# Substitutions in a minibinder directed at RuvC

Target sequence, from the bacterial crossover junction endodeoxyribonuclease RuvC: MRIIGVDPGLVSCGVGIVDSLSNNKGHRDDIKFIHTEVIKPPKGDLSKRLLFLHDHLVDIIKRQNAIVMAIEDQFYGKNVQTAFKTGQARGAALLAAARCGLDTTLFPPARVKLAIVGNGRASKEQVRHMVGQILNLKQLPSSLDCSDALAVAICRAFTPNLVNSA

Starting sequence of the 82-residue binder: EKLRRYTATFRFRGKEITIDFAVPEDDPDKPVEVKKDDYKIVPFLNDKDTGDDTAVFTLNIFYKNKDGRQRVRSRTVTAKKQ

Computed backbone of the complex, before any changes:
């Protein structure tokens, strides 16, 4: 099962792709690293930035043959403007998944941290290191956006198959 | 670099295991690896609300199962300061 993980954002959007060898049994088994990148929409009109993000996600999904998407879902916080823009970027990712026929699962950040580190209050650096350990990476991801996107993809791989997720 | 040293004892796969490990005092998030028997163990500090002589850690224990596949399991332990 090839999973695309997305850490949505209009400034930078993390993408992480892994292969799961499990048959959706939810075991924390061997997971293979496939790809990671960061999408940085050029500054400009919001609609053009969302289109840029959507088009790049569609291209990545097709080039990497992803079959399911996992997205980190941040809950509404004190910063309404940041939450709104993150929601717009998440919408572009959901649309890209739907256009490509992918089922999508959303994970709260605490759920991702719990799956990766065993602690829902883990730091970003703890998550980054565990991503490297789980995927047997020679070098840790240099960007936290990449490690966060890979983390949500691994979280999906560790989660039993879900019906009507997204 | 000053290190804070700990000892933890826990049960795993039907055996009692004791490990000694150290974390940097000034960077408790810095990764450390502990090798014990065939296990690779990555300890992370959970909470500091455990008293002066102990701390709570999450241990991430990497091992191979009968199929030769890598598995990871988490254990929450109370570790004693050395």
């Amino acid at each position: 099962m090839r999973i695309i993980g997305v850490d949505p954002g209009l400034v930078s959007c993390g993408v992480g792709i892994v292969d799961s060898l499990s048959n959706n049994k939810g075991h924390r088994d061997d997971i293979k690293f496939i790809h990671t990148e960061v999408i940085k929409p050029p500054k400009g009109d919001l609609s053009k930035r969302l289109l840029f993000l959507h088009d790049h996600l569609v291209d990545i999904i097709k080039r990497q043959n992803a079959i399911v998407m996992a997205i980190e879902d941040q809950f509404y916080g004190k910063n309404v403007q940041t939450a709104f823009k993150t929601g717009q970027a998440r919408g572009a990712a959901l649309l890209a998944a739907a256009r490509c026929g992918l089922d999508t699962t959303l994970f709260p950040p605490a759920r991702v941290k719990l799956a990766i580190v065993g602690n829902g209050r883990a730091s970003k650096e703890q998550v980054r290191h565990m991503v490297g350990q789980i995927l047997n990476l020679k070098q840790l991801p240099s960007s936290l956006d990449c490690s966060d996107a890979l983390a949500v993809a691994i979280c999906r791989a560790f989660t039993p198959n879900l019906v009507n997720s997204a | 670099e000053k290190l804070r040293r700990y000892t933890a004892t826990f049960r795993f796969r039907g055996k009692e295991i004791t490990i000694d490990f150290a974390v940097p005092e000034d960077d408790p998030d810095k990764p450390v690896e502990v090798k014990k028997d065939d296990y690779k163990i990555v300890p992370f500090l959970n909470d500091k609300d455990t008293g002066d002589d102990t701390a709570v850690f999450t241990l991430n224990i990497f091992y191979k199962n009968k199929d030769g596949r890598q598995r990871v399991r988490s254990r929450t332990v109370t570790a004693k300061k050395q």

The site on the target comprised helical residues Leu114 to Val117, a helical face running from Glu125 to Ile134, and nearby Phe158, bordered by loops that included Arg28 to Asp30, Gly118 and Asn119. The binder met it with strands 4 to 6 and neighboring loops. All structures and effects on binding described here came from prediction, not from laboratory measurement.

Each step applied substitutions to the template, meaning the best binder so far. Substituted residues always belong to the binder.

## The strands and their flanking loops

Step 1 combined p.Lys40Thr, p.Thr58Trp, p.Val72Glu and p.Ser74Tyr. Lys40 had hydrogen-bonded to target Gln133 and Thr58 had rested on target Gly118, while Val72 and Ser74 had engaged target Arg28. Our calculations indicated that the set strongly disfavored complex formation. No reliable pose emerged. The larger rings may have crowded the site, but no single cause could be separated.

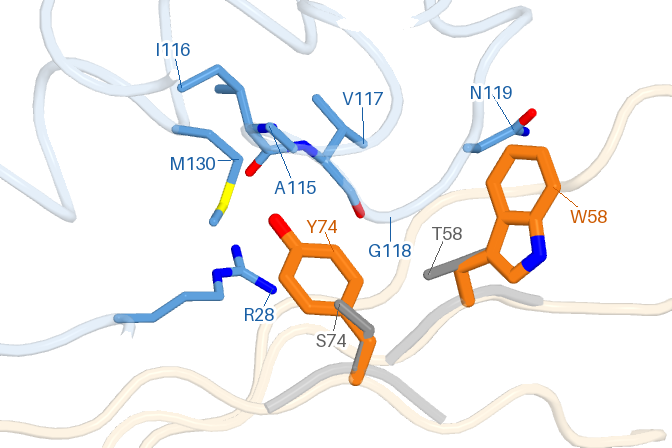
p.Thr58Trp and p.Ser74Tyr overlaid on the template's pose near target Arg28 and Gly118, with old side chains gray, new ones orange and target residues blue. Throughout, dashed lines are the polar contacts of just the one model drawn; the text follows the consensus of the predictions, so the two can differ.

Step 2 made p.Leu45Tyr in strand 4, where leucine had grazed target Gln126. Under this substitution, predicted affinity went up, and the variant became the template. Tyr45 only brushed target Asn119 and Gln126, but binder Phe44 gained contact with target His129. The benefit may therefore have been indirect, through a slight resettling of the strand.

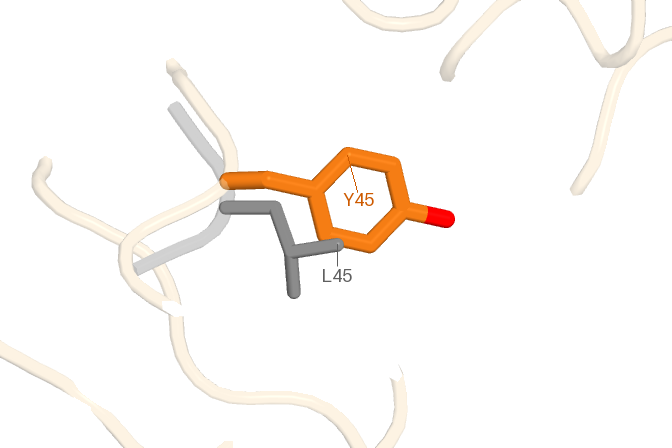
p.Leu45Tyr, with no target residue close enough to be drawn.

Step 3 joined p.Lys30Ala, p.Glu33Asp and p.Val72Leu. Lys30 had skimmed target His129, Glu33 had bonded to target Gln133, and Val72 now lay against target Phe158. Relative to the template, predicted affinity was neither clearly raised nor lowered, so the set was not kept. Asp33 preserved its bond and Leu72 reached target Met130 and Ile134. Binder Pro31 and Asn46 lost contacts, perhaps offsetting the gains.

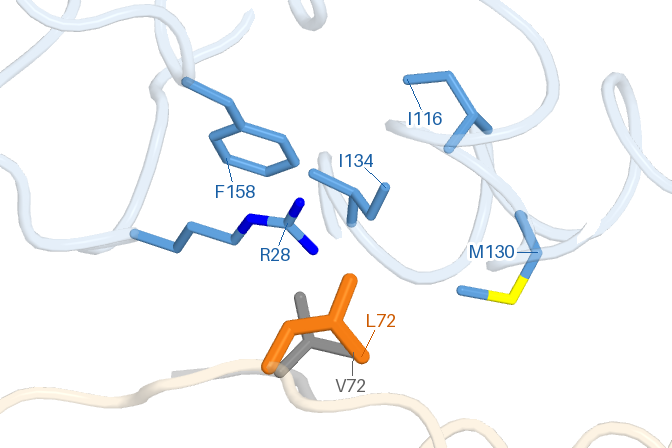
p.Val72Leu among target Met130, Ile134 and Phe158.

Step 4 tested p.Ser74Arg in strand 6, where serine had lain at the fringe of target Val117 and Gly118. The substitution rendered the binder less potent in the prediction and was dropped. Arg74 hydrogen-bonded to the target backbone at Leu114, Ala115 and Ile116, but other contacts shifted, and binder Phe44 left target His129. Accommodating arginine in this template may have cost more than its bonds returned.

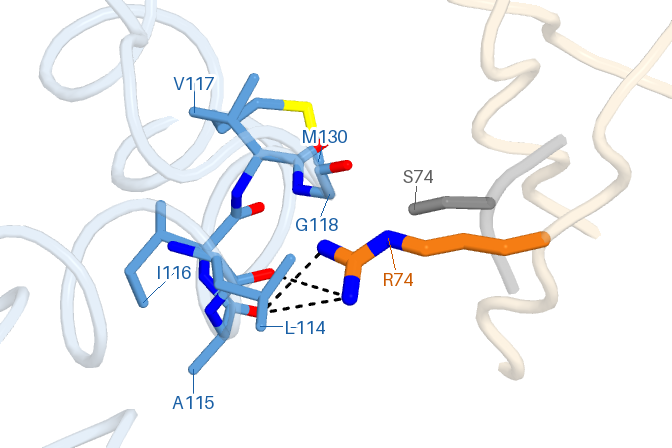
p.Ser74Arg beside target Leu114 to Gly118.

Step 5 comprised p.Phe44Val, p.Asn65Arg and p.Val72Leu. Phe44 had covered target Val117, Gln126, His129 and Met130, Asn65 had just reached target Asp29, and Val72 had touched target Phe158. As far as predicted binding went, the set was highly detrimental, and the binder could not be placed reliably. Leu72 had been tolerated in step 3, which cast more suspicion on the other two substitutions.

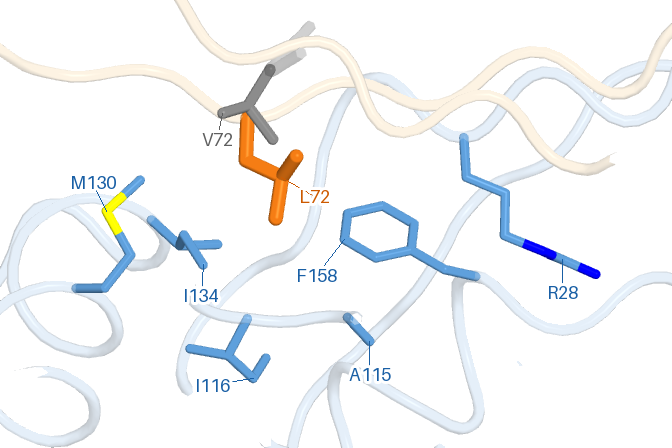
p.Val72Leu near target Arg28, Ile134 and Phe158.

Step 6 brought together p.Lys30Ala, p.Phe44Asn, p.Val72Leu and p.Ser74Arg. Phe44 had spanned target Val117 to Met130 and Val72 had met target Phe158, whereas Lys30 and Ser74 had made only glancing contacts. With these substitutions, the modelled binder appeared to bind more tightly, and all four entered the template.

Ala30 had no steady contact, and Asn44 touched only target Val117. Leu72 lay against target Arg28 and Ile134 and paired its backbone with Arg28. Arg74 again bonded to the target backbone from Leu114 to Ile116, despite the like charge of Arg28 nearby. Arginine suits the exposed carbonyls at the end of a helix, and a smaller residue 44 may have let it settle there, although no variant isolated that effect.

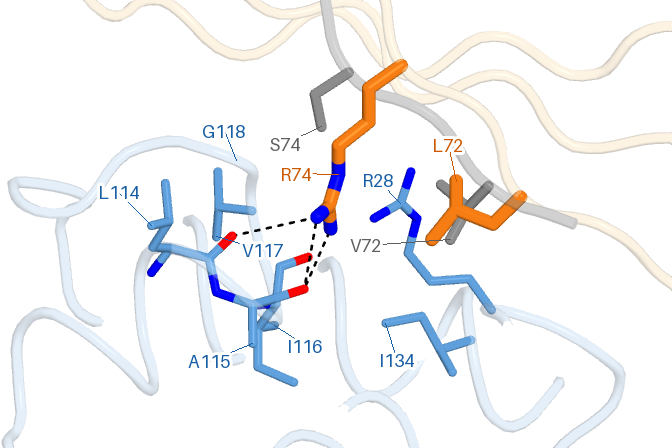
p.Ser74Arg and p.Val72Leu with target Arg28, Leu114 to Gly118, and Ile134.

## The hydrophobic patch and the helix end

Step 7 introduced p.Phe62Trp, p.Arg71Pro and p.Arg74Tyr. Phe62 had sat on target Met130, Gln133 and Ile134, Arg71 had formed a salt bridge with target Asp29, and Arg74 had held the helix end. Our calculations indicated that the set strongly disfavored binding, leaving no dependable pose. Proline lacks a backbone NH and could have distorted strand 6, while both arginines' interactions were also at stake.

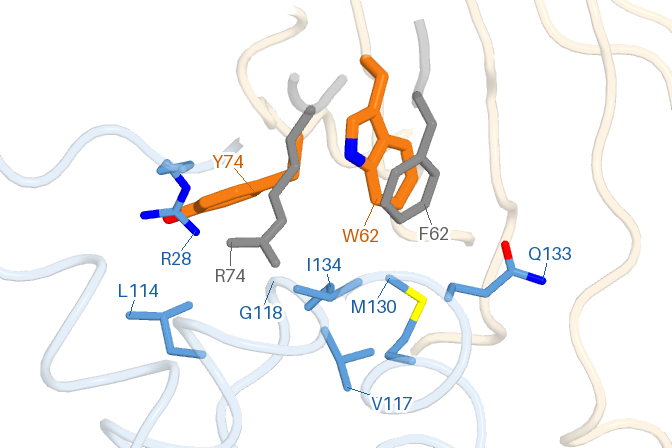
p.Arg74Tyr and p.Phe62Trp near target Val117, Gly118, Met130 and Ile134.

Step 8 applied p.Pro31Phe, p.Tyr45Phe, p.Phe62His and p.Leu72Gly. Pro31 had touched target His129, the Tyr45 backbone had bonded to target Gln126, and Phe62 and Leu72 had both contacted target Ile134. Under these substitutions, predicted affinity fell sharply, and no convincing complex formed. Histidine and glycine plausibly left the hydrophobic patch poorly covered.

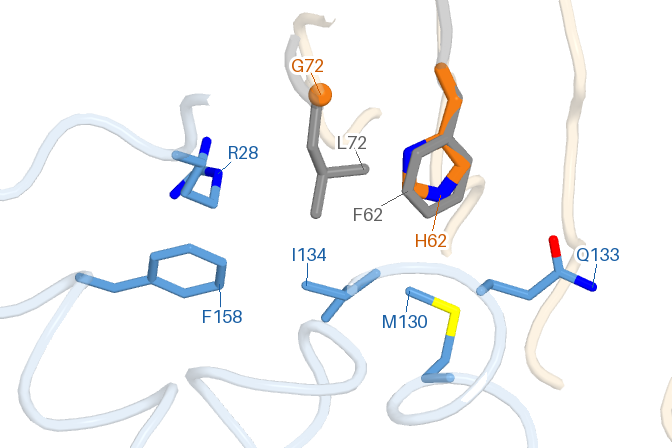
p.Phe62His and p.Leu72Gly superimposed on the template's pose, by target Met130, Ile134 and Phe158.

Step 9 combined p.Asp29His, p.Glu33Tyr, p.Val42Ser and p.Arg74Tyr. Binder Asp29 had bonded to target Ser123 and Gln126, Glu33 to target Gln133, and Arg74 to the helix end. Val42 had lain on target His129, Met130 and Gln133. Relative to the template, computed affinity was greatly lowered. His29 and Tyr33 made no hydrogen bonds to the target, and Ser42 scarcely reached it. Tyr74 bonded to target Arg28, Ala115 and Ile116, which apparently did not make up for these losses.

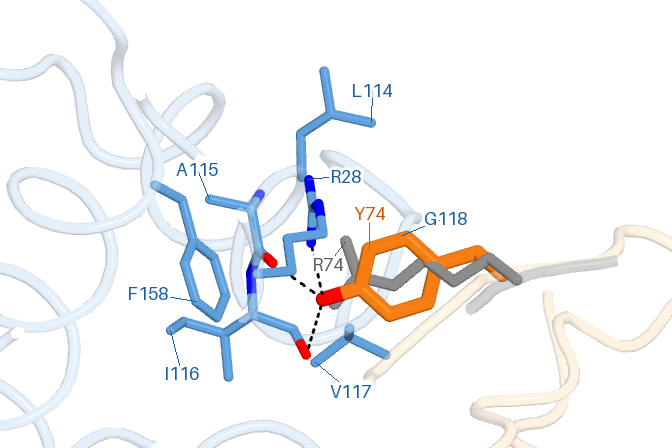
p.Arg74Tyr near target Arg28, Ala115 and Ile116.

Step 10 tested p.Arg74Asp alone, replacing the side chain that had bonded to the target backbone from Leu114 to Ile116. It rendered the binder far less potent in the model, with no trustworthy pose. A negative charge might have complemented target Arg28, but a short carboxylate cannot donate hydrogen bonds to carbonyls and would probably be repelled by them.

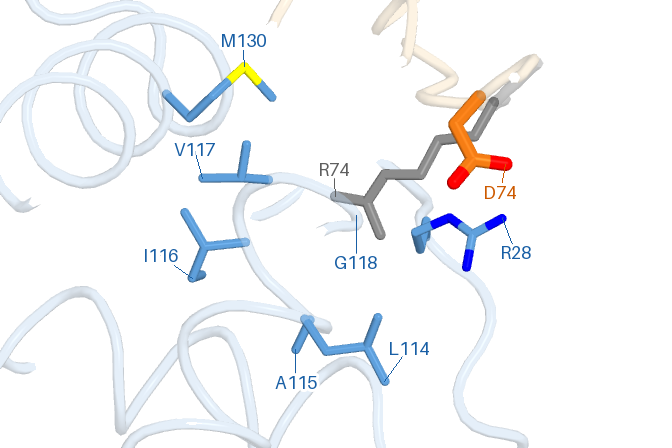
p.Arg74Asp overlaid on the template's pose, beside target Arg28 and Leu114 to Gly118.

## The polar rim and adjoining strands

Step 11 made p.Gln70Arg in strand 6. Gln70 had paired its backbone with target Asp30 and bonded to target Asn136 and the Ile134 backbone. As far as predicted binding went, the substitution was neutral, and glutamine stayed. Arg70 bonded instead to the target backbone at Gln133 and Ile134, suggesting that either long hydrogen-bond donor could serve here.

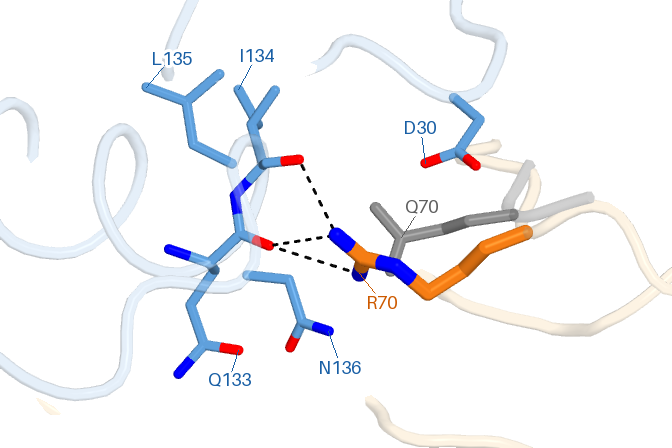
p.Gln70Arg near target Asp30, Gln133, Ile134 and Asn136.

Step 12 made three loop substitutions, p.Asp27Asn, p.Glu33Asp and p.Asp53Asn. Of the old residues, only Glu33 had held a steady contact, a bond to target Gln133. With this set, the binder appeared to bind more tightly in the prediction, and it became the template. Asn27 bonded to target Glu125, which binder Pro31 now also touched. Asp33 bonded to target His129, and Asn53 remained without steady contact. Removing a negative charge near Glu125 was a plausible contribution, though it was not tested alone.

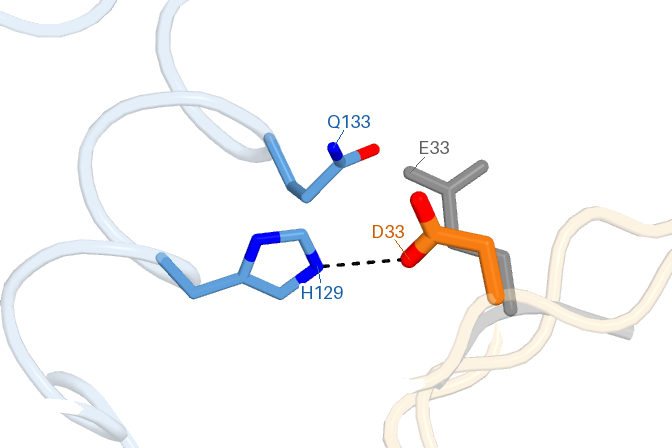
p.Glu33Asp with target His129 and Gln133.

Step 13 comprised p.Ile17Leu, p.Asn27Asp, p.Asn44Leu and p.Leu72Val. Ile17 had made no lasting contact. Asn27 had bonded to target Glu125, Asn44 had touched target Val117, and Leu72 had contacted target Arg28, Ile134 and Phe158. Our calculations indicated that the set strongly disfavored complex formation, and the pose became uncertain. Restored repulsion at Glu125 and shorter reach from position 72 may both have contributed.

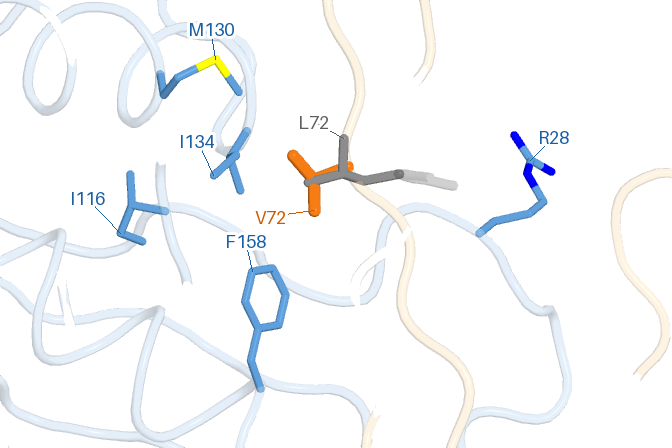
p.Leu72Val near target Arg28, Ile134 and Phe158.

Step 14 joined p.Val32Met, p.Lys48Leu and p.Arg74Ala. Val32 had grazed target His129, Lys48 had lacked a stable partner, and Arg74 had bonded to the helix end. Under these substitutions, predicted affinity dropped steeply, with no well-defined complex. Loss of the arginine's hydrogen bonds was the likeliest explanation, although the loop changes could not be excluded.

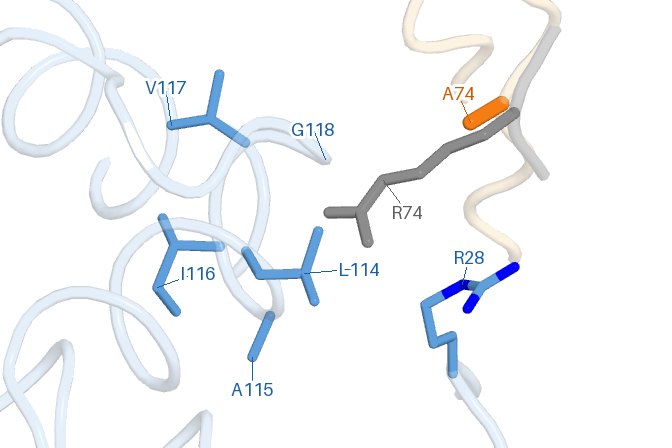
p.Arg74Ala placed on the template's pose, next to target Leu114 to Gly118.

Step 15 applied p.Phe62Trp, p.Leu72Phe and p.Arg74Lys. Phe62 and Leu72 had shared the target patch around Ile134, and Arg74 had engaged target Leu114 to Gly118. Relative to the template, modelled affinity was much lower, and no reliable pose was found. The larger side chains may have overfilled the patch, and lysine retains the charge of arginine without its broad array of donors.

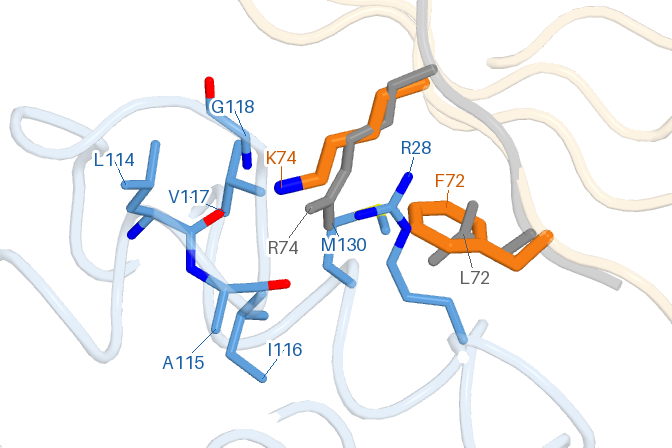
p.Arg74Lys and p.Leu72Phe overlaid on the template's pose, near target Arg28, Ile116 and Met130.

Step 16 tested p.Asp33Asn, where aspartate had bonded to target His129. The substitution rendered the binder neither more nor less potent in the prediction and was not retained. Asn33 kept the bond, so a negative charge seemed unnecessary here.

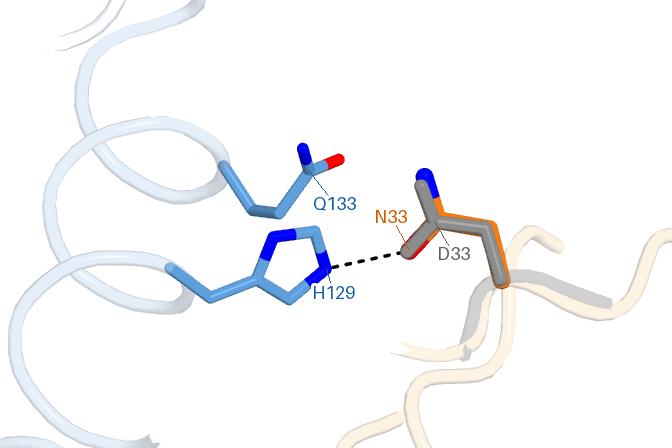
p.Asp33Asn beside target His129 and Gln133.

Step 17 introduced p.Lys40Ile, p.Asn60Ile and p.Leu72Ile. Lys40 had bonded to target Gln133, Asn60 had bonded to the target Val117 backbone while touching Met130, and Leu72 had contacted target Arg28, Ile134 and Phe158. As far as predicted binding went, the set was severely detrimental. Ile40 and Ile60 lost those hydrogen bonds, Ile72 exchanged target Arg28 for Asp29, and binder Gln70 parted from target Asp30. The retained hydrophobic contacts apparently could not replace the polar ones.

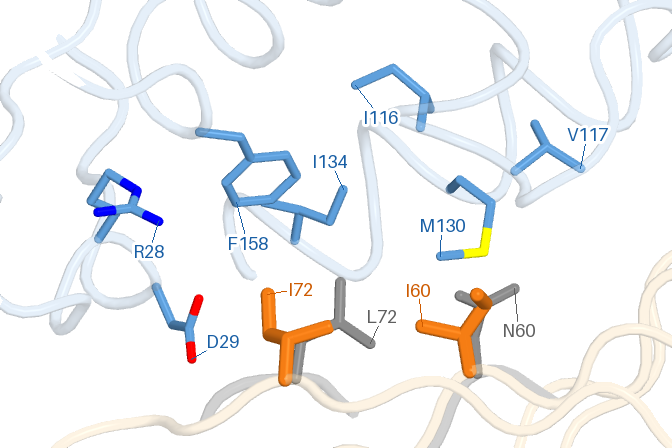
p.Leu72Ile and p.Asn60Ile among target Asp29, Val117, Met130 and Ile134.

Step 18 combined p.Asp29Tyr, p.Tyr45Thr, p.Arg71His and p.Arg74Tyr. Binder Asp29 had bonded to target Ser123 and Gln126, and the Tyr45 backbone to Gln126. Arg71 had paired with target Asp29, and Arg74 with the helix end. With these substitutions, the modelled binder appeared to bind far less tightly. Thr45 kept the backbone bond and His71 still bonded to target Asp29. Both new tyrosines touched the target without hydrogen-bonding to it, and binder Asn27 lost target Glu125, which together probably weakened the complex.

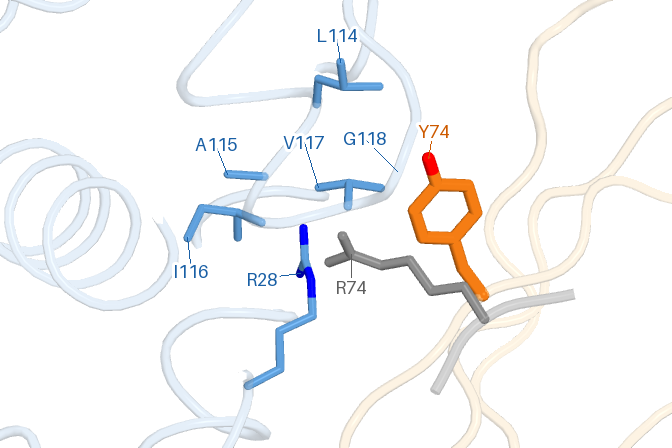
p.Arg74Tyr near target Ile116, Val117 and Gly118.

## The resulting interface

The best design was the template from step 12: EKLRRYTATFRFRGKEITIDFAVPEDNPDAPVDVKKDDYKIVPNYNDKDTGDNTAVFTLNIFYKNKDGRQRLRRRTVTAKKQ

It carried p.Asp27Asn, p.Lys30Ala, p.Glu33Asp, p.Phe44Asn, p.Leu45Tyr, p.Asp53Asn, p.Val72Leu and p.Ser74Arg. Its interface was modelled with confidence, and it was predicted to bind far better than the starting design.

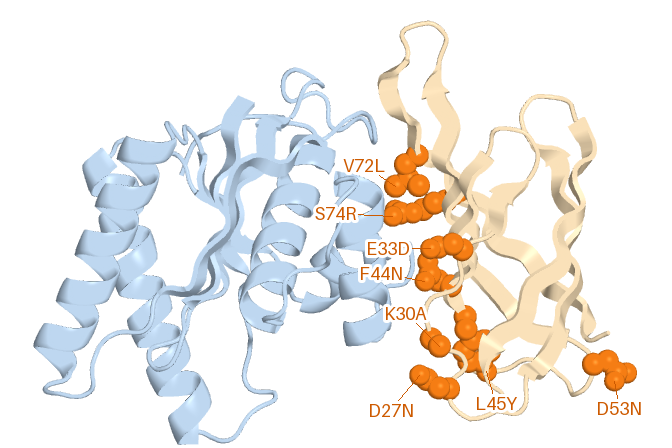
The final complex, with the target pale blue, the binder pale orange and side chains differing from the start as orange spheres.

The predictions favored moderately sized hydrophobic side chains, binder Val42, Phe62 and Leu72, over target Met130, Ile134 and Phe158. At the target's Leu114 to Gly118 helix end, they favored hydrogen-bond donors, Asn60 and Arg74, although arginine was part of a gain only alongside Ala30, Asn44 and Leu72. Tyrosine at position 45 was the only substitution predicted to help on its own.

Around this center, the favored binder offered polar partners: Asn27 for target Glu125, Asp29 for target Ser123 and Gln126, Lys40 for target Gln133, and Arg71 for target Asp29. Position 33 accepted aspartate or asparagine, and position 70 glutamine or arginine.

The clearest thing to avoid was aspartate at position 74. Less certainly, because they came in combinations, the predictions also disfavored other replacements of Arg74, larger rings or lost bulk at positions 62 and 72, proline in strand 6, and hydrophobic residues in place of hydrogen-bonding ones.